Scientist: The target is acetyl-CoA synthetase from Actinomycetes: MGFQELTPKELLGAGHAAPEINDTAWHVRWDAPDAPDASEVLAALPPEVEFHTSGSTGPSRCWQRTREYAWSEAGMLAGFVSAGVHGPPGAVVAFAPPLHVYGALATYLMPARLGVPVWYRKSYVGAMPEVGHGHTVVVATPWIFSLLLRNIDWVRSLGHLTVLYSSAMLPGDAHTLLEQAGSGRVTLVELLGSTETGGIATRRWSGGEPPAWTLFPDVSYGTESPSAGTAQDTESAAELVIRSPRLGHQPGQPRPADWRTGDLVEPVDARTFRLVGRVGRLVKVNGRRINLDETEHVLRTAIDCEDLALVAVGDPMTGEQIDLHVVSTPGTDLSEVPALLGVRPRKVHKVPRINRSKTGKLLHHQKTPVTEPVTQPRRES

The starting minibinder is: GMYELNDDEQLLYDMLQQALEYLEENGDDDEKAERAMDFLESIKQNGISDDLDKEIQDFMYDIYFG

Modelled complex:
């Protein structure tokens, strides 16, 4: 058990940053008949809601947004999890702490927008709450998929599960969960954003390949964004620049007009894009400067394959080298790679799948191709 | 000898091990990787207290949202 019962007013009175609500497990009934309405919730919030960067090292920075914009974003999250044939959720089970922007929006405010009960705990240890057999939302952190797989009977007991997820990584356990939960039982709703920007894009899917990202309804490309003027540069990624009324500002600083995200994207249309990497992934190989994200994009455009990635590899004798990881198709031809890359790759790894962070970094994955990095056996007699 | 982990402690240990592998593979932050190793050693030596569990959960959140 272990969930402390709180009223909506007690939760609001404590505030999203309070240790007593971040470090305890609790249950709040936003479905109660006397639960505060929208105007009462807004009145209980500070006029400027503060969010801090969540790093464990270096200085913490404070970012502010108006309570109206925080409440509006929580409404958009409520809309994203209510979309589709399963209708609005009847319960929320949350693991993201209210202290941080994601948890403040998804754990603290979104259940109020939905008008549903919420169970919150930080710890992954312990039984899942009894939420009934309807549509439930899990407000997730990155390792939630391992937890849900360990609790697959609980998942299968639900009519539908939406996993709301905001992270730099989508682990292989996400695909395993979609497969093992049964056809149509789990939907992933992913969010792209930061403490500085709030949510900027979302994508929704239940299997197969993840779709393109869609900007939030109130977010548009900035003036220098790919969608605004990059049709002529369709073969290279460009930095995503956004306009949003929900950009954070530091106390005493003006609100920014545009925000340069540091994400490299390929626009699909005026509101959708593929995430291809991050600005500034530069390596030197034999005196050549190579931007791995730009070069991966060029390769992906020119090479017929399902996926590919360039990985900088250190070597004590030769310095930096580049390996190529490729998910091939029957038509895959790699003969142009050295010309397009500007150097020969040290090794080519044919892999069944490339697991990636949101920044395009190669994640460790379960299956290794037949090609191994051992290139110099010991002198054999 | 070494402390024998129960099922809950083993779950958290495995999650931290995956986080350490992520940090080492991505070359993200040597201080975070060292912190993860310190947590793993703490669990093996002493198991998990309520305070250590909370610290680890905050740390793991930070790896992906910090």
């Amino acid at each position: 058990m272990g969930f402390q019962e709180l009223t909506p007013k007690e939760l609001l009175g404590a505030g999203h940053a309070a240790p007593e609500i971040n470090d305890t497990a609790w249950h709040v009934r936003w479905d109660a008949p006397d639960a505060p309405d929208a105007s009462e919730v807004l009145a209980a919030l500070p006029p400027e809601v503060e969010f801090h960067t969540s790093g464990s090292t270096g200085p913490s920075r404070c970012w502010q947004r108006t309570r109206e914009y925080a409440w509006s974003e929580a409404g958009m999250l409520a809309g994203f999890v209510s979309a589709g044939v399963h209708g609005p959720p009847g319960a929320v089970v949350a693991f993201a702490p209210p202290l941080h922007v994601y948890g403040a929006l998804a754990t603290y405010l979104m259940p109020a927008r939905l008008g549903v009960p919420v169970w919150y705990r930080k710890s992954y240890v312990g039984a899942m709450p009894e939420v009934g057999h309807g549509h439930t939302v899990v407000v997730a952190t990155p390792w939630i998929f391992s937890l849900l797989l360990r609790n697959i009977d609980w998942v299968r007991s639900l009519g539908h599960l939406t996993v709301l997820y905001s992270s730099a990584m989508l682990p292989g356990d996400a695909h395993t969960l979609l497969e093992q939960a049964g056809s149509g039982r789990v939907t992933l709703v992913e969010l792209l954003g930061s403490t500085e920007t709030g949510g900027i894009a979302t994508r929704r899917w239940s299997g197969g390949e993840p779709p393109a990202w869609t900007l939030f309804p109130d977010v548009s490309y900035g003036t220098e964004s790919p969608s605004a003027g990059t049709a002529q540069d369709t073969e290279s990624a460009a930095e995503l620049v956004i306009r949003s009324p929900r950009l954070g500002h530091q106390p005493g600083q003006p609100r920014p007009a545009d925000w340069r995200t540091g994400d490299l994207v390929e626009p699909v249309d005026a509101r959708t894009f593929r995430l291809v990497g991050r600005v500034g992934r530069l390596v030197k190989v034999n005196g050549r400067r190579i931007n791995l994200d730009e070069t991966e994009h060029v390769l992906r455009t020119a090479i017929d394959c399902e996926d590919l990635a360039l990985v900088a590899v250190g070597d004590p004798m030769t310095g930096e080298q580049i390996d190529l990881h490729v998910v091939s198709t029957p038509g895959t031809d790699l003969s142009e790679v050295p010309a397009l890359l500007g150097v020969r790759p040290r090794k080519v790894h044919k892999v069944p799948r490339i697991n990636r962070s949101k920044t395009g970094k190669l994640l460790h994955h379960q299956k290794t191709p037949v090609t191994e990095p051992v290139t110099q056996p010991r002198r054999e007699s | 000898g070494m402390y024998e982990l129960n099922d809950d402690e083993q779950l958290l240990y495995d999650m931290l091990q995956q986080a350490l592998e992520y940090l080492e593979e991505n070359g993200d932050d040597d201080e975070k990787a060292e912190r993860a190793m310190d947590f793993l050693e703490s669990i093996k030596q002493n198991g998990i207290s309520d305070d250590l569990d909370k610290e680890i959960q905050d740390f793991m959140y930070d790896i992906y949202f910090g």

Every structure and binding effect here is computed, not measured.

In the binder's helix 3, D53 hydrogen-bonds to target S123, and F65 rests against target Y102, T141, P142 and S166. Is D53N+F65L predicted to bind better, worse or the same?

Colleague: About the same. N53 only grazes S123, and the smaller L65 moves to target H100. As the binder shifts, its Y61 gains hydrogen bonds to the target backbone, possibly offsetting the losses.

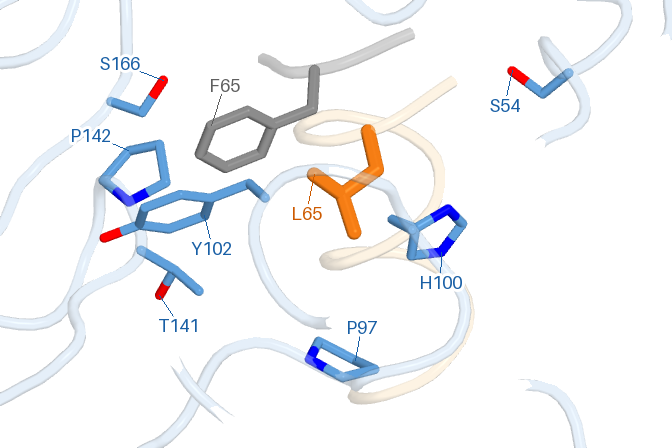
F65L near target H100, Y102 and P142, with the old side chain gray, the new one orange and target residues blue. Only one of the repeated predictions is pictured each time, with dashes for its possible hydrogen bonds; the text follows the consensus of the predictions, so the two can differ.

Scientist: Binder D7, in helix 1, brushes target R150, while D62, in helix 3, hydrogen-bonds to target S54 and S56. What is the verdict on D7N+D62N?

Colleague: Predicted binding is similar. N7 still brushes R150, and N62 keeps the bond to S54. Amides can still hydrogen-bond, so neither charge seems essential.

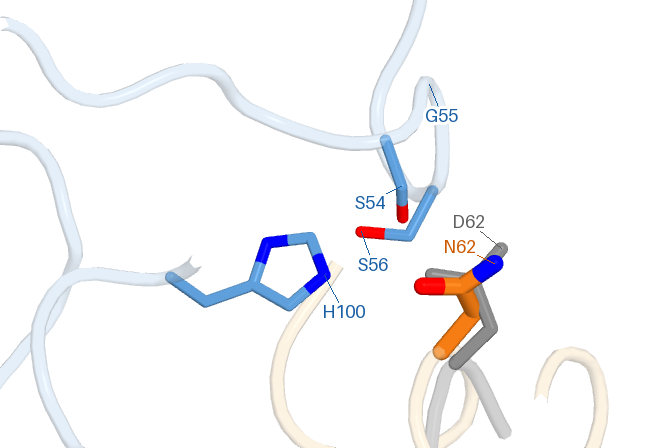
D62N beside target S54 and S56.

Scientist: Is D62E+Y64E a gain or a loss? It alters the same serine-bonding aspartate, plus helix 3's Y64, which lies against target P142, W143 and M169.

Colleague: Seemingly a wash in the model. E62 has no lasting contact, and E64 touches target T141 and P142. Binder L12 meets target Y124 in the shifted pose, which may compensate.

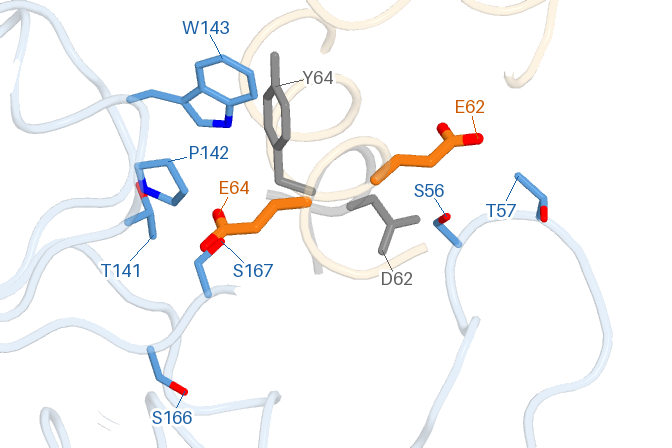
Y64E and D62E with target S56, T141, P142 and W143.

Scientist: Binder D8, in helix 1, touches target V125. K32, in helix 2, skims target S56, and F59, in helix 3, has no stable target contact. What happens with D8W+K32N+F59N?

Colleague: Predicted binding drops sharply, and the binder cannot be placed reliably. Tryptophan might crowd the V125 loop, or losing F59 might weaken the binder's fold, but the changes can't be separated.

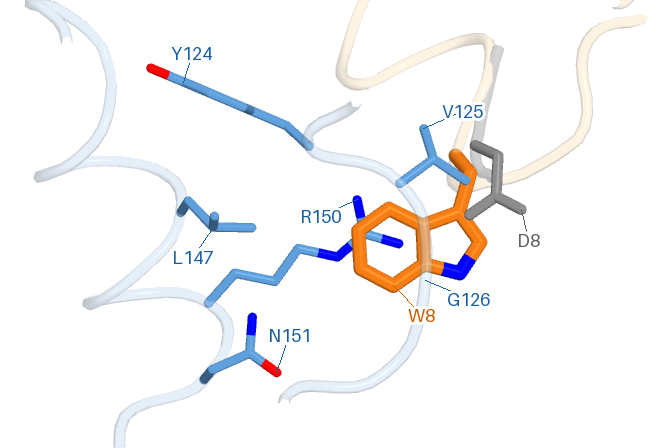
D8W overlaid on the earlier design's pose, near target V125 and R150.

Scientist: Helix 1's E25 grazes target L363, and helix 3's Y61 sits against target A96, P97, H100 and T141. How does E25R+Y61M compare with the best design so far?

Colleague: About level, by prediction. R25 brushes target M169. M61 keeps P97 and T141 and reaches target K122 and Y124, suggesting a flexible nonpolar chain can stand in for the ring.

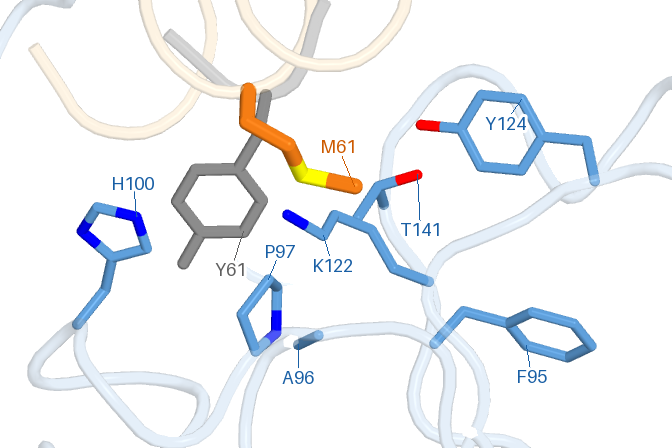
Y61M among target P97, K122, Y124 and T141.

Scientist: E25M+Y61T+I63M changes those two positions plus I63, which touches target W143 from helix 3. Tighter, looser or the same?

Colleague: Much the same in the calculation. M25 meets target M169, M63 retains W143, and T61 touches target P97 and K122. Even a small side chain appears tolerated at 61, so the starting design remains the best so far.

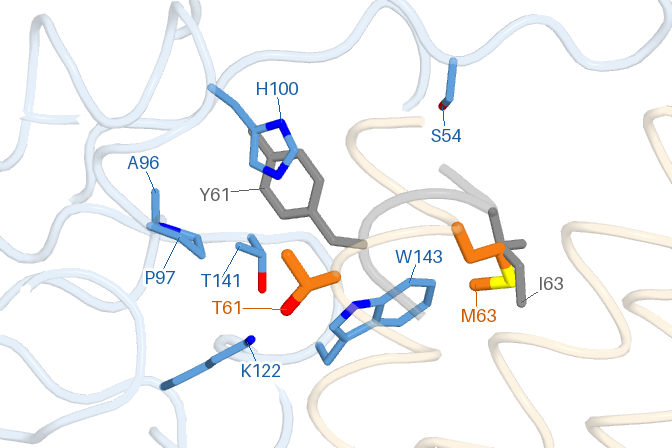
Y61T and I63M near target P97, K122 and W143.

Scientist: Would you call D8M+E31Q+Y61R a gain or a loss? D8 touches target V125, helix 2's E31 skims target T57, and Y61 lies against target P97 and its neighbors.

Colleague: A predicted loss, with no dependable pose. Arginine may sit poorly near target K122's positive charge. However, both mutants replacing D8 fare badly, so losing that aspartate could also be responsible.

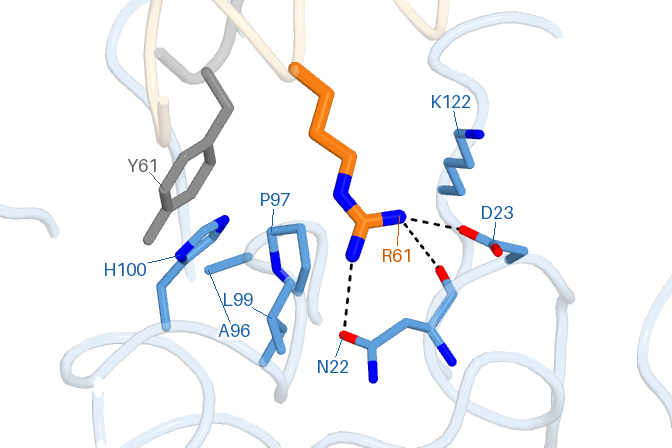
Y61R near target P97, H100 and K122.

Scientist: Binder D28, in a loop, makes no lasting target contact. Q57, in helix 3, touches target K122 and S123. What does D28A+Q57F do?

Colleague: Predicted binding increases greatly, making this the best design so far. F57 keeps both contacts and adds target F95, P97 and Y124. Binder L12 also meets Y124, and M60's backbone hydrogen-bonds to target W143. Burying a ring among aromatics and proline is a plausible explanation, since A28 stays off the interface, though neither change is tested alone.

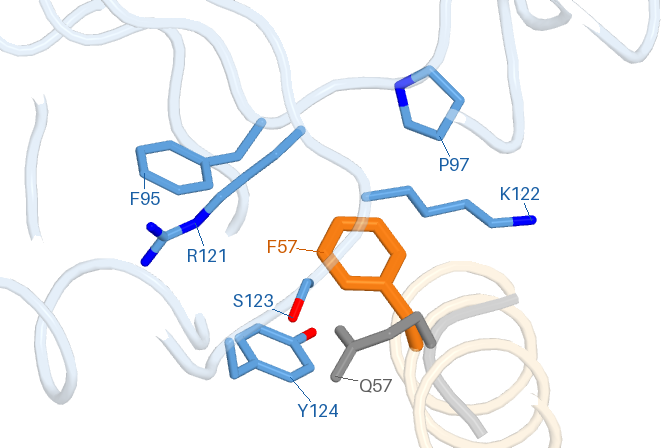
Q57F among target F95, P97, K122, S123 and Y124.

Scientist: On that design, helix 1's L11 touches target R150, while Y22 has no stable contact. Is L11V+Y22N better, worse or the same?

Colleague: The same, roughly, in the model. V11 still reaches R150 and N22 stays unengaged, so little packing seems lost. Binder D53 trades its bond to target S123 for the backbone of Y124 and V125.

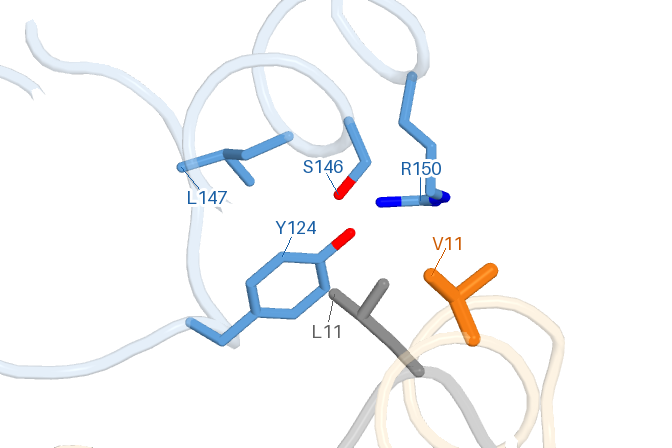
L11V beside target S146, L147 and R150.

Scientist: Your verdict on E24K+F57Y+M60R? Helix 1's E24 has no lasting contact, F57 occupies the pocket by target F95, and helix 3's M60 lies against target Y124 and W143.

Colleague: Far looser, by prediction, with no trustworthy pose. Burying a hydroxyl at 57 or a charge at 60 could be costly in these nonpolar surroundings, but no single change can be blamed.

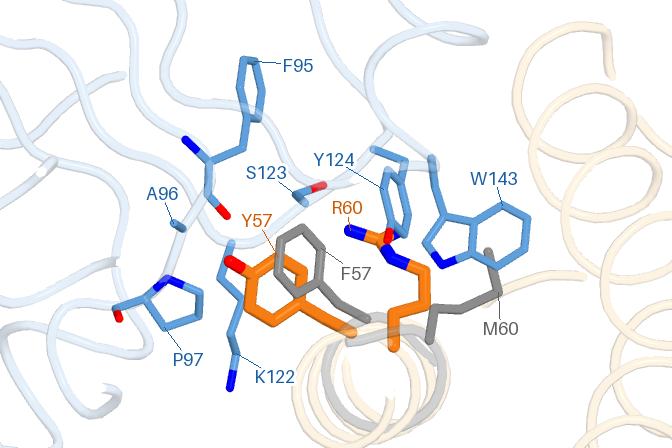
F57Y and M60R overlaid on the earlier design's pose, near target F95, Y124 and W143.

Scientist: In helix 1, Q18 grazes target W143, S146 and D173, while E21 and E25 make no stable contacts. Is Q18H+E21Q+E25L a gain or a loss?

Colleague: Seemingly neither in the predictions. H18 hydrogen-bonds to target D315 and touches M317, Q21 stays free, and L25 skims target R344 to R346. These peripheral contacts apparently add little.

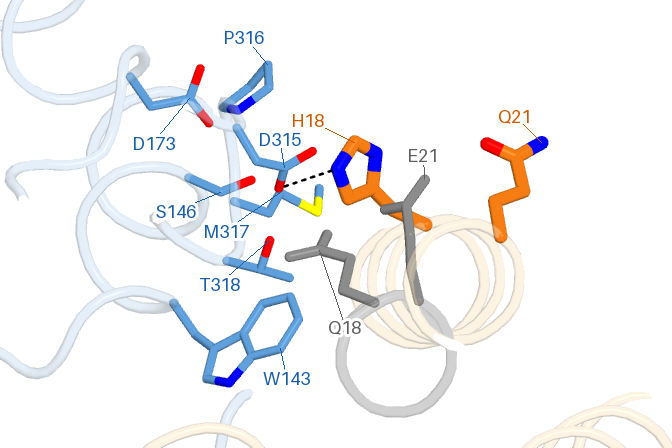
Q18H and E21Q with target W143, D315 and M317.

Scientist: Also in helix 1, Q10 brushes target R150. What happens with Q10Y+E21M, which again alters the unengaged E21?

Colleague: Predicted binding holds about steady. Y10 lies against target R150 and P377, while M21 finds no lasting partner. The contacts don't explain why the added packing brings no gain.

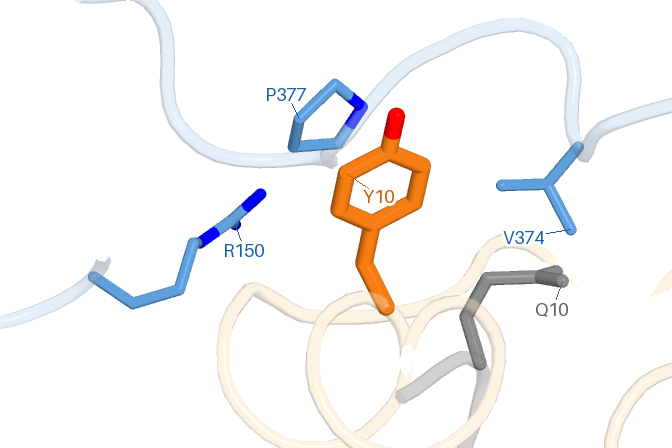
Q10Y beside target R150 and P377.

Scientist: L11 touches target R150, and M15, a turn along helix 1, touches target Y124, W143 and S146. How does L11F+M15L compare?

Colleague: It is predicted to bind better and becomes the best design so far. F11 spans target S146, L147 and R150, L15 keeps Y124, and binder D8 gains a salt bridge with R150. Where valine at 11 seems neutral, a ring may cover more of the target helix, although L15 could share the credit.

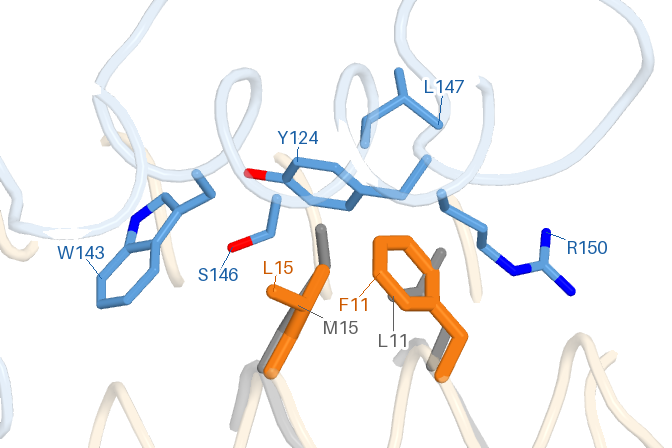
L11F and M15L with target Y124, S146, L147 and R150.

Scientist: In this design, E25 hydrogen-bonds to target S357, T359 and the K361 backbone. M60 touches target Y124 and W143, and Y64 touches target P142 and W143. Is E25M+M60F+Y64N tighter, looser or the same?

Colleague: Tighter, in the model, so all three changes are kept. M25 gives up those bonds, F60 rests against Y124 and W143, and N64 keeps P142 while hydrogen-bonding to W143. Aromatic packing and the new bond may outweigh the losses, but their shares are unknown.

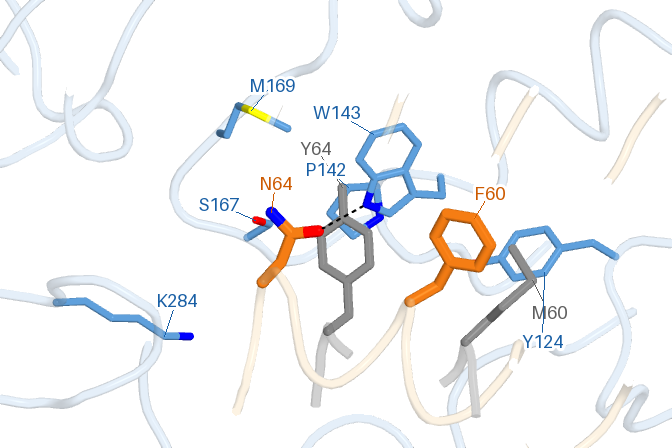
Y64N and M60F beside target Y124, P142 and W143.

Scientist: Which design is best overall?

Colleague: That last mutant, predicted with a confident interface to bind far better than the start. It carries L11F+M15L+E25M+D28A+Q57F+M60F+Y64N: GMYELNDDEQFLYDLLQQALEYLEMNGADDEKAERAMDFLESIKQNGISDDLDKEIFDFFYDINFG

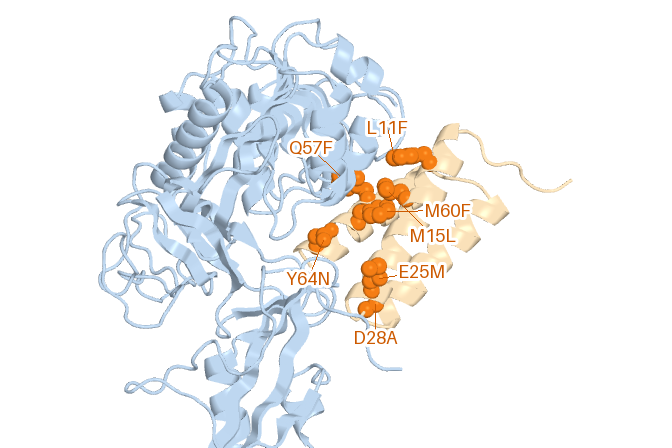
The final complex, with the target pale blue, the binder pale orange and changed side chains as orange spheres.

Scientist: So what does this target want from a binder?

Colleague: The predictions favor nonpolar side chains from helices 1 and 3 around target Y124 and W143. That means phenylalanine at binder 57 beside target F95 and P97, at 60 against Y124 and W143, and at 11 along S146, L147 and R150, supported by leucines at 12 and 15.

Polar partners flank this core: binder D8 and D58 form salt bridges with target R150 and K122, and N64 hydrogen-bonds to W143. Binder 61 accepts tyrosine, methionine or threonine, while changes at 10, 18 and 21 show no benefit.

The predictions argue against replacing D8 with a bulky nonpolar residue, placing arginine at 60 or 61, or making 57 or 59 more polar. Each warning is tentative, because those changes appear only alongside others.